# Reading a nanobody interface on a FeoA domain

A phenylalanine on a helix is the landmark of this site on the FeoA domain protein from Planctomycetia. Beside it lie strands bearing valine, leucine and proline, bordered by charged side chains. This design run mutated a nanobody against that surface, making each step on the best design so far, the incumbent. Every structure and outcome here came from computation, with nothing measured in a lab.

Target sequence: MFAPEIHNTVLPIDFLRANESAKVVELLGDEGQVHRLSEMGLRVGALIRMVRPGAPFLLALDGKRLSVRLTDGLQVLVATA

Starting nanobody: QVQLQESGGGLVQPGGSLRLSCAASGRLYSSSALGWFRQAPGKGREFVASIRIGDGSTDYTDSVKGRFTISRDNAKNTMYLQMNNLKPEDTATYYCARGFYNPRDRSDYKIDHWGQGTQVTVSS

Here is the predicted structure of the unmutated complex.
């Protein structure tokens, strides 16, 4: 048996591996930067899939791909399925 | 969001003891860790100890092993650092922190929230 990730685990989005899916549960950081992410669709409740980890990382979100670079102090927490 | 509040700092003689507390409120995930960091004058902030929320496992920097003990009271959502046999080198501002470890590399983790700090001074 595969050693699975703990289901319902909350972790920083940048710890996801390629093809892992998750739901955004919290955004932390400067209000303006958090607002910008939300405008791009990366908001609490969003369903995402990590396409390519790294800096920047590439997500699948709402039928499109979104390249994201997190600045210092900006954190996106996600829950894995 | 999580809120972290440190207390218990003070002035103590070499060889003495202090107990630091970190009261945590707000969102605290079983997948995260709470930890203590310290910053001495003229130095960067350094790791002291951590405790993982979900399984209670602990880790310590080498210079405090055997002298410091981290623990947590789940009922009060409070983390403690018992500091024994204190040395002048332990003088620093101590910060409570929340972090997450990479589930695939236990040495890789990220801090996303800091407390305001509590001063510990070890002097005769």
């Amino acid at each position: 048996m595969f050693a699975p990730e703990i289901h319902n685990t909350v972790l920083p989005i940048d710890f996801l591996r390629a093809n892992e899916s998750a739901k955004v549960v919290e955004l932390l950081g400067d209000e303006g930067q958090v607002h910008r992410l939300s405008e791009m669709g990366l908001r609490v409740g969003a369903l995402i899939r990590m396409v390519r980890p790294g800096a920047p990382f590439l997500l699948a979100l709402d039928g499109k791909r979104l390249s994201v670079r997190l600045t210092d102090g900006l954190q996106v927490l996600v829950a894995t399925a | 969001q999580v809120q972290l509040q440190e207390s218990g700092g003070g002035l103590v003689q070499p060889g003495g003891s202090l107990r630091l507390s970190c009261a945590a409120s707000g969102r605290l995930y079983s997948s995260s860790a709470l930890g203590w960091f310290r910053q001495a004058p003229g130095k960067g902030r350094e790791f002291v100890a951590s405790i993982r929320i979900g399984d209670g496992s602990t880790d310590y920097t080498d210079s405090v092993k055997g002298r410091f003990t981290i623990s947590r009271d789940n009922a009060k959502n409070t983390m403690y650092l018992q500091m024994n046999n204190l040395k002048p080198e332990d003088t620093a501002t101590y910060y409570c922190a929340r972090g997450f470890y990479n589930p695939r590399d236990r040495s890789d983790y990220k801090i996303d929230h800091w407390g305001q700090g509590t001063q510990v001074t070890v002097s005769s």

Residues are numbered sequentially along each chain, without an antibody numbering scheme.

In the starting model, the binder's CDR3 surrounded that phenylalanine, target F15, with N102, D108 and K110. Binder Y29 and F100 shared a hydrophobic patch at target V10 and L77, while binder R104 reached the target's charged pair, R17 and E20.

## CDR3 and the surface around target F15

Step 1, F100H/N102Q/D108Y, was predicted to be severely damaging. Binder F100 had rested on target V10, P12 and L77, and the other two residues on target F15. The variant had no reliable pose. A polar histidine may have suited the hydrophobic patch poorly, but the three effects could not be separated.

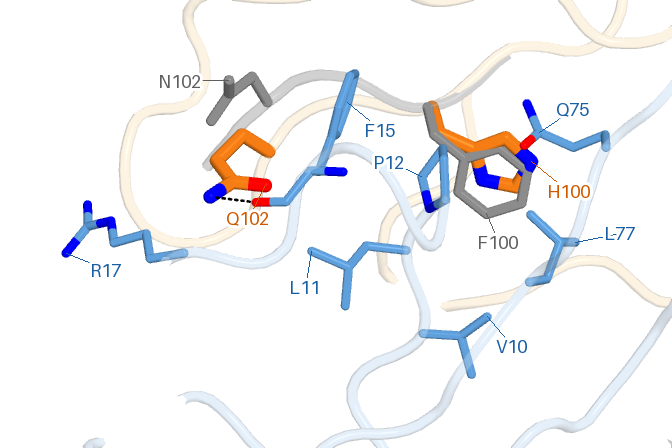
F100H and N102Q near target V10, P12, F15 and L77, with old side chains in gray, new ones in orange and target residues in blue. In every panel, a dashed line is a polar contact in that particular model; the text goes by what most predictions agree on, which may be fewer bonds.

Step 2, P103R, was predicted to be tolerated but did not displace the incumbent. The arginine kept proline's contact with target L11 and gained a hydrogen bond to the target F15 backbone and a salt bridge with E20, though it lay near positive R17. Binder R104 lost those same two bonds, suggesting that one arginine had simply taken over from another.

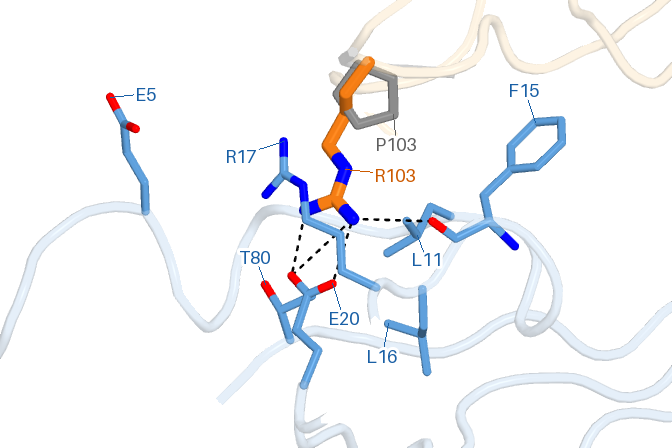
P103R beside target L11, F15, R17 and E20.

Step 3, Y29M/N102V/D108Y, came out far behind in the prediction. Binder Y29 had lain against target V10 and L77 and hydrogen-bonded to E26, a bond methionine cannot reproduce. Two partners of target F15 changed as well, and without a trustworthy pose the cause remained open.

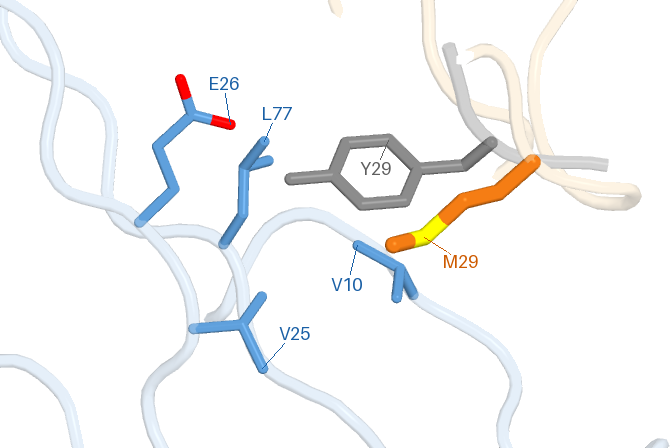
Y29M laid onto the earlier design's pose, near target V10, E26 and L77.

Step 4, R98N/F100Y/R104K, came out level in the prediction and was not kept. Binder Y100 retained phenylalanine's contacts and added target L11, so either ring seemed to fit. Binder K104 still touched target R17 but lacked arginine's bonds to F15 and E20, and binder N98 gave up only glancing contacts.

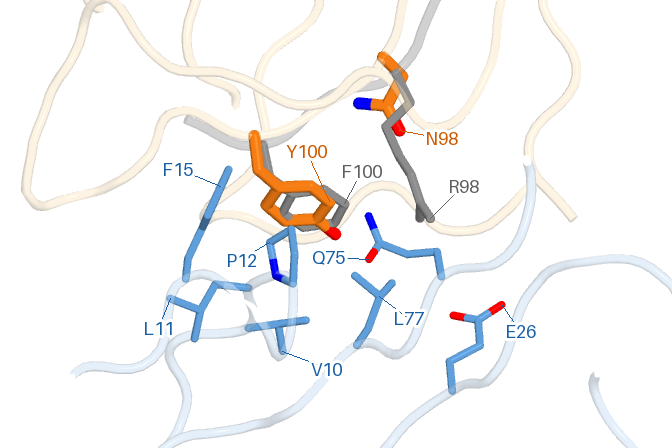
F100Y and R98N with target V10, L11, P12, E26 and L77.

## CDR2 and the charged edge

Step 5, R52I, was predicted to be advantageous and became the incumbent. Neither side chain at this CDR2 position made lasting contact with the target, so the contacts did not explain the gain.

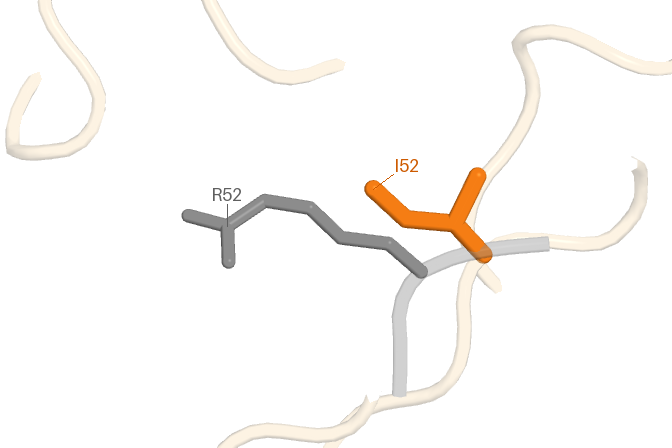
R52I, with no target residue close enough to be drawn.

Step 6, G99V/R104Y/I111A, came out ahead in the prediction, and all three mutations were carried forward with R52I. Binder R104 had formed a salt bridge with target E20 at the price of sitting near the like-charged R17. Tyrosine lay against both and hydrogen-bonded to E20, plausibly keeping a polar link without the repulsion. Binder positions 99 and 111 had no steady contacts before or after, but they may have shaped the loop, so tyrosine could not take sole credit.

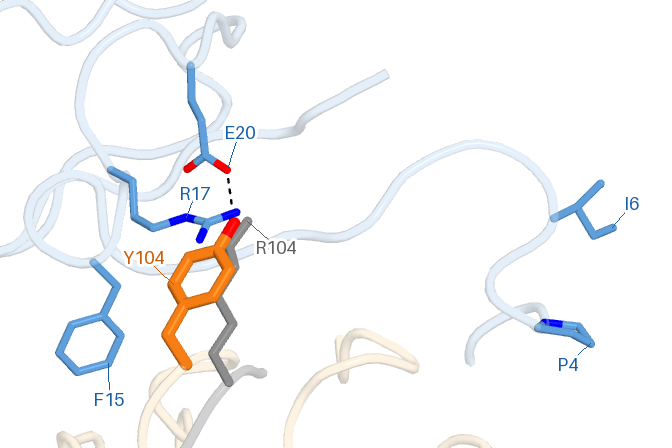
R104Y beside target F15, R17 and E20.

## CDR1 and CDR3 along the target's strands

Step 7, S31N/Y101N/D108G, was predicted to be highly damaging. Binder S31 had touched target T9 and hydrogen-bonded to the V10 backbone. Binder D108 had leaned on target F15, which binder Y101 only grazed. The variant could not be placed with confidence, leaving lost contacts or a floppier CDR3 as possible explanations.

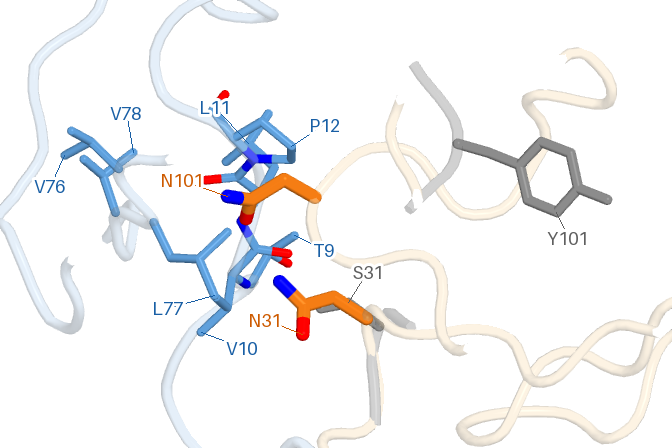
S31N and Y101N laid onto the earlier design's pose, near target T9, V10, L11 and P12.

Step 8, Y29W/R98S/Y104L, fell far behind in the prediction and likewise gave no dependable pose. It removed the tyrosines that had hydrogen-bonded to target E26 and E20, along with binder R98's faint contacts. Tryptophan's bulk or leucine's lack of a polar group could have contributed.

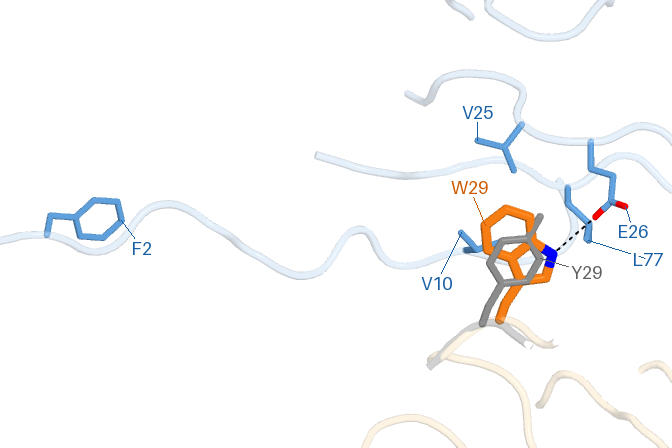
Y29W with target V10, V25, E26 and L77.

Step 9, R27L/N102F/D112G, was predicted to be strongly damaging. Binder position 27 had no stable contact either way, and F102 met target F15 as asparagine had. Glycine removed binder D112's hydrogen bond to target Q75. Elsewhere, binder Y104 and D108 lost their packing against target E20 and F15 respectively, suggesting a wider disturbance of CDR3.

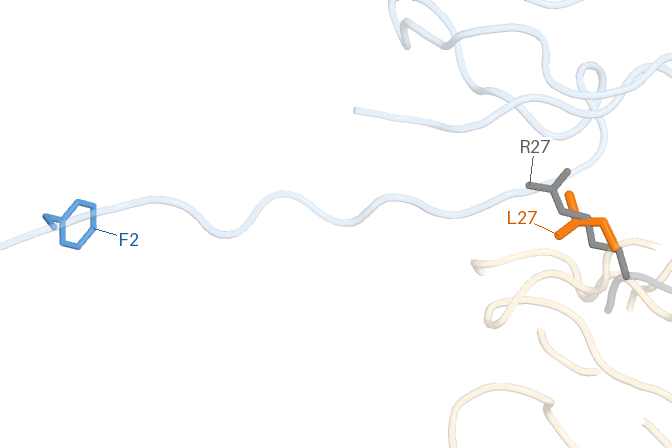
R27L near target F2.

Step 10, R98H, came out behind in the prediction. The arginine had only brushed target E26, L28, Q75 and L77, and histidine held no steady contact. The pose shifted: binder R27 gained a salt bridge with target E26, while binder D112 lost its bond to target Q75. Any role for position 98 was probably indirect and dependent on context, since asparagine had been tolerated there in step 4's combination.

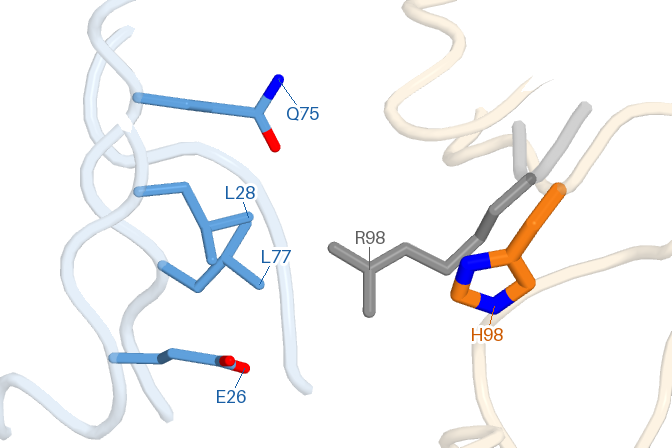
R98H near target E26, L28, Q75 and L77.

Step 11, S30E/S31E/D112K, landed far behind in the prediction. Binder position 30 still had no steady partner, E31 kept the hydrogen bond to the target V10 backbone and added packing there, and K112 touched target Q75 without aspartate's hydrogen bond. These modest contact changes did not account well for so large a drop.

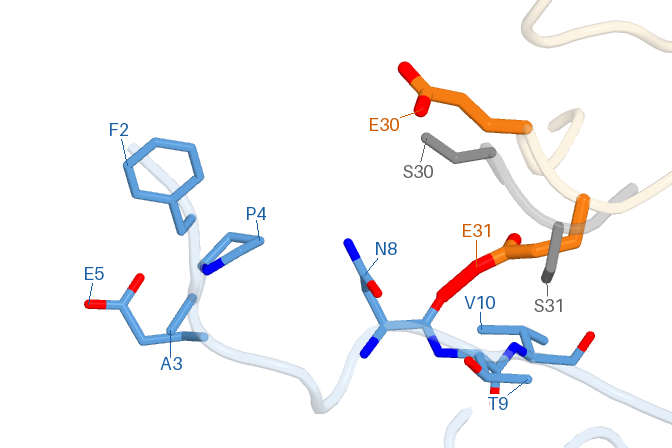
S31E and S30E near target E5, N8, T9 and V10.

## The target's N-terminus and the Q75 rim

Step 12, R27H/L28F/N102S, was predicted to be damaging. Two previously unengaged CDR1 positions reached the target's N-terminus, with binder H27 skimming target A3 and P4 and binder F28 resting on target F2. Binder S102 stayed on target F15, but neighbouring P103 lost its contact there. Touching a possibly flexible tail may have been poor compensation.

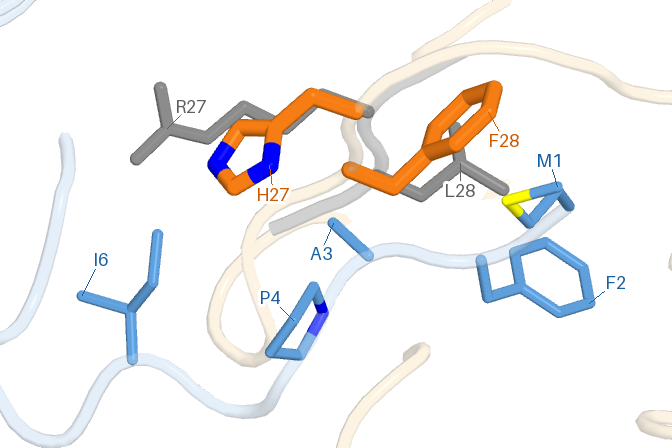
Binder L28F and R27H with target F2, A3 and P4.

Step 13, D112P, came out behind the incumbent in the prediction. Proline sat against target L28 and Q75 but could not make aspartate's hydrogen bond. CDR1 gained contacts with target V25, while binder Y29 left target L77 and binder P103 left target F15. The missing bond or proline's rigid backbone could have been responsible.

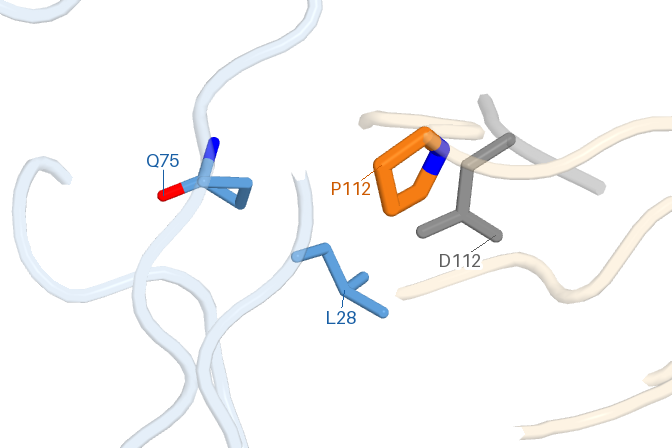
D112P beside target L28 and Q75.

Step 14, L28M/G54S/Y109S, was predicted to be damaging. Binder M28 gained a backbone-to-backbone hydrogen bond with target I6. Binder position 54 remained without a partner, and position 109 still only grazed target F15. The contacts offered no clear reason for the decline.

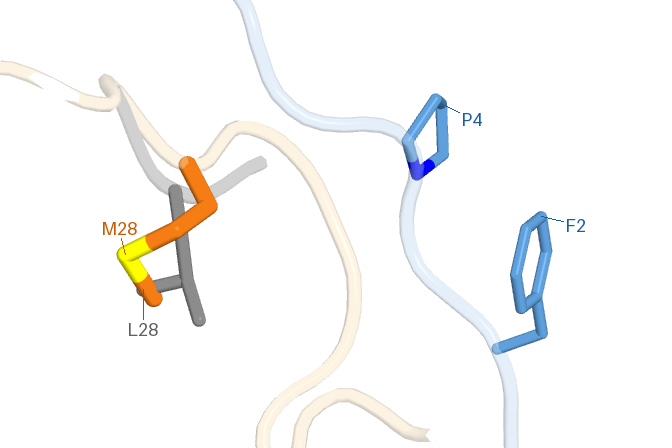
Binder L28M near target F2 and P4.

## Around target E20 and E26

Step 15, Y104F, came out behind in the prediction. Phenylalanine stayed against target R17 but lost both the packing and the hydrogen bond with E20, and binder P103 slipped off target F15. Because only a hydroxyl was removed, the result suggested that this group mattered for seating an aromatic ring here.

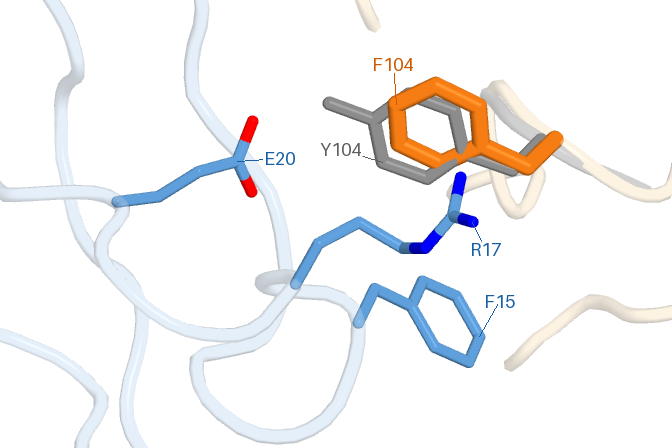
Y104F with target F15, R17 and E20.

Step 16, Y29R/Y104D/Y109K, was predicted to be severely damaging. No credible pose emerged. In the incumbent's arrangement, binder R29 would have brought a charge to hydrophobic target V10 and L77, and binder D104 an acid to target E20. Either could have hurt, whereas binder Y109 had only a faint contact with target F15 to lose.

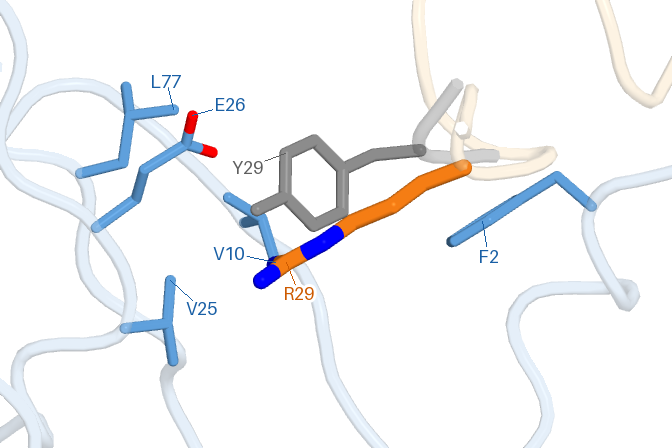
Y29R laid onto the earlier design's pose, near target V10, E26 and L77.

Step 17, Y29M, came out far behind in the prediction. Methionine kept contact with target V10 but lost both L77 and the hydrogen bond to E26. A flexible hydrophobic chain apparently could not replace tyrosine's flat ring and hydroxyl, which may also help explain step 3.

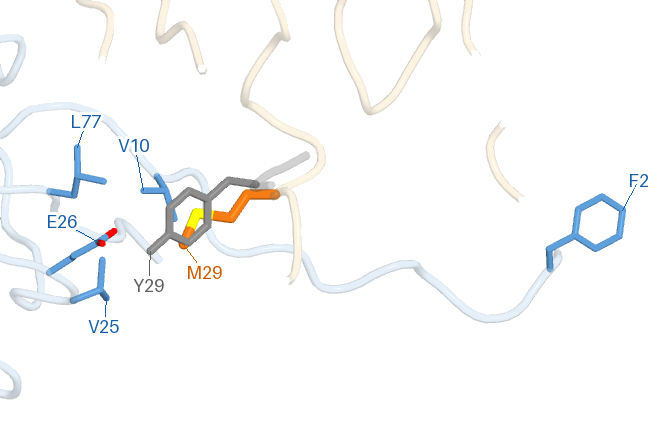
Y29M beside target V10, E26 and L77.

## The interface as a whole

The best design was the incumbent from step 6, carrying R52I/G99V/R104Y/I111A. It came out far ahead of the starting nanobody in the prediction, and its interface was modelled with moderate confidence.

Final nanobody: QVQLQESGGGLVQPGGSLRLSCAASGRLYSSSALGWFRQAPGKGREFVASIIIGDGSTDYTDSVKGRFTISRDNAKNTMYLQMNNLKPEDTATYYCARVFYNPYDRSDYKADHWGQGTQVTVSS

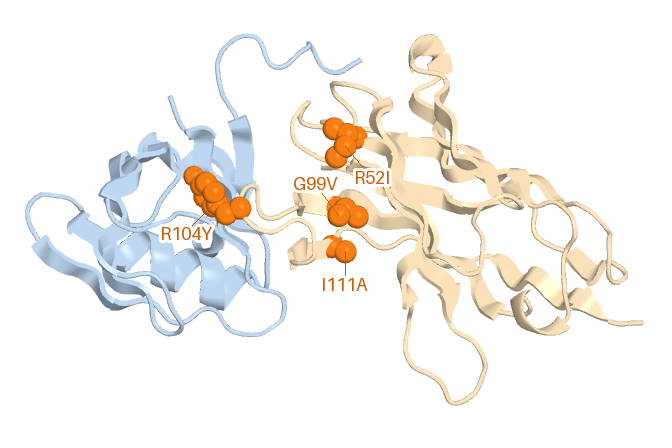
The whole final complex, with the target in pale blue, the binder in pale orange and side chains that differ from the start as orange spheres.

The predictions favored aromatic rings on the target's V10 and L77 patch. Binder position 29 did best with tyrosine, which also bonded to target E26, while position 100 appeared to accept phenylalanine or tyrosine. At binder position 104, they favored a neutral tyrosine that could lie along target R17 and hydrogen-bond to E20. Away from direct contact, they preferred binder I52, with V99 and A111 supported only in combination with Y104.

The favored design also kept target F15 enclosed by binder N102, P103, D108 and K110, with the lysine forming a salt bridge to target D14. Two small polar binder residues completed the interface, S31 bonding to the target V10 backbone and D112 to target Q75. Most of these positions were never changed alone, so their individual needs remained less certain.

The computed results argued against replacing binder Y29, removing the Y104 hydroxyl, giving up D112 or putting histidine at position 98. Variants that reached for the target's N-terminus showed no predicted benefit, despite their new contacts.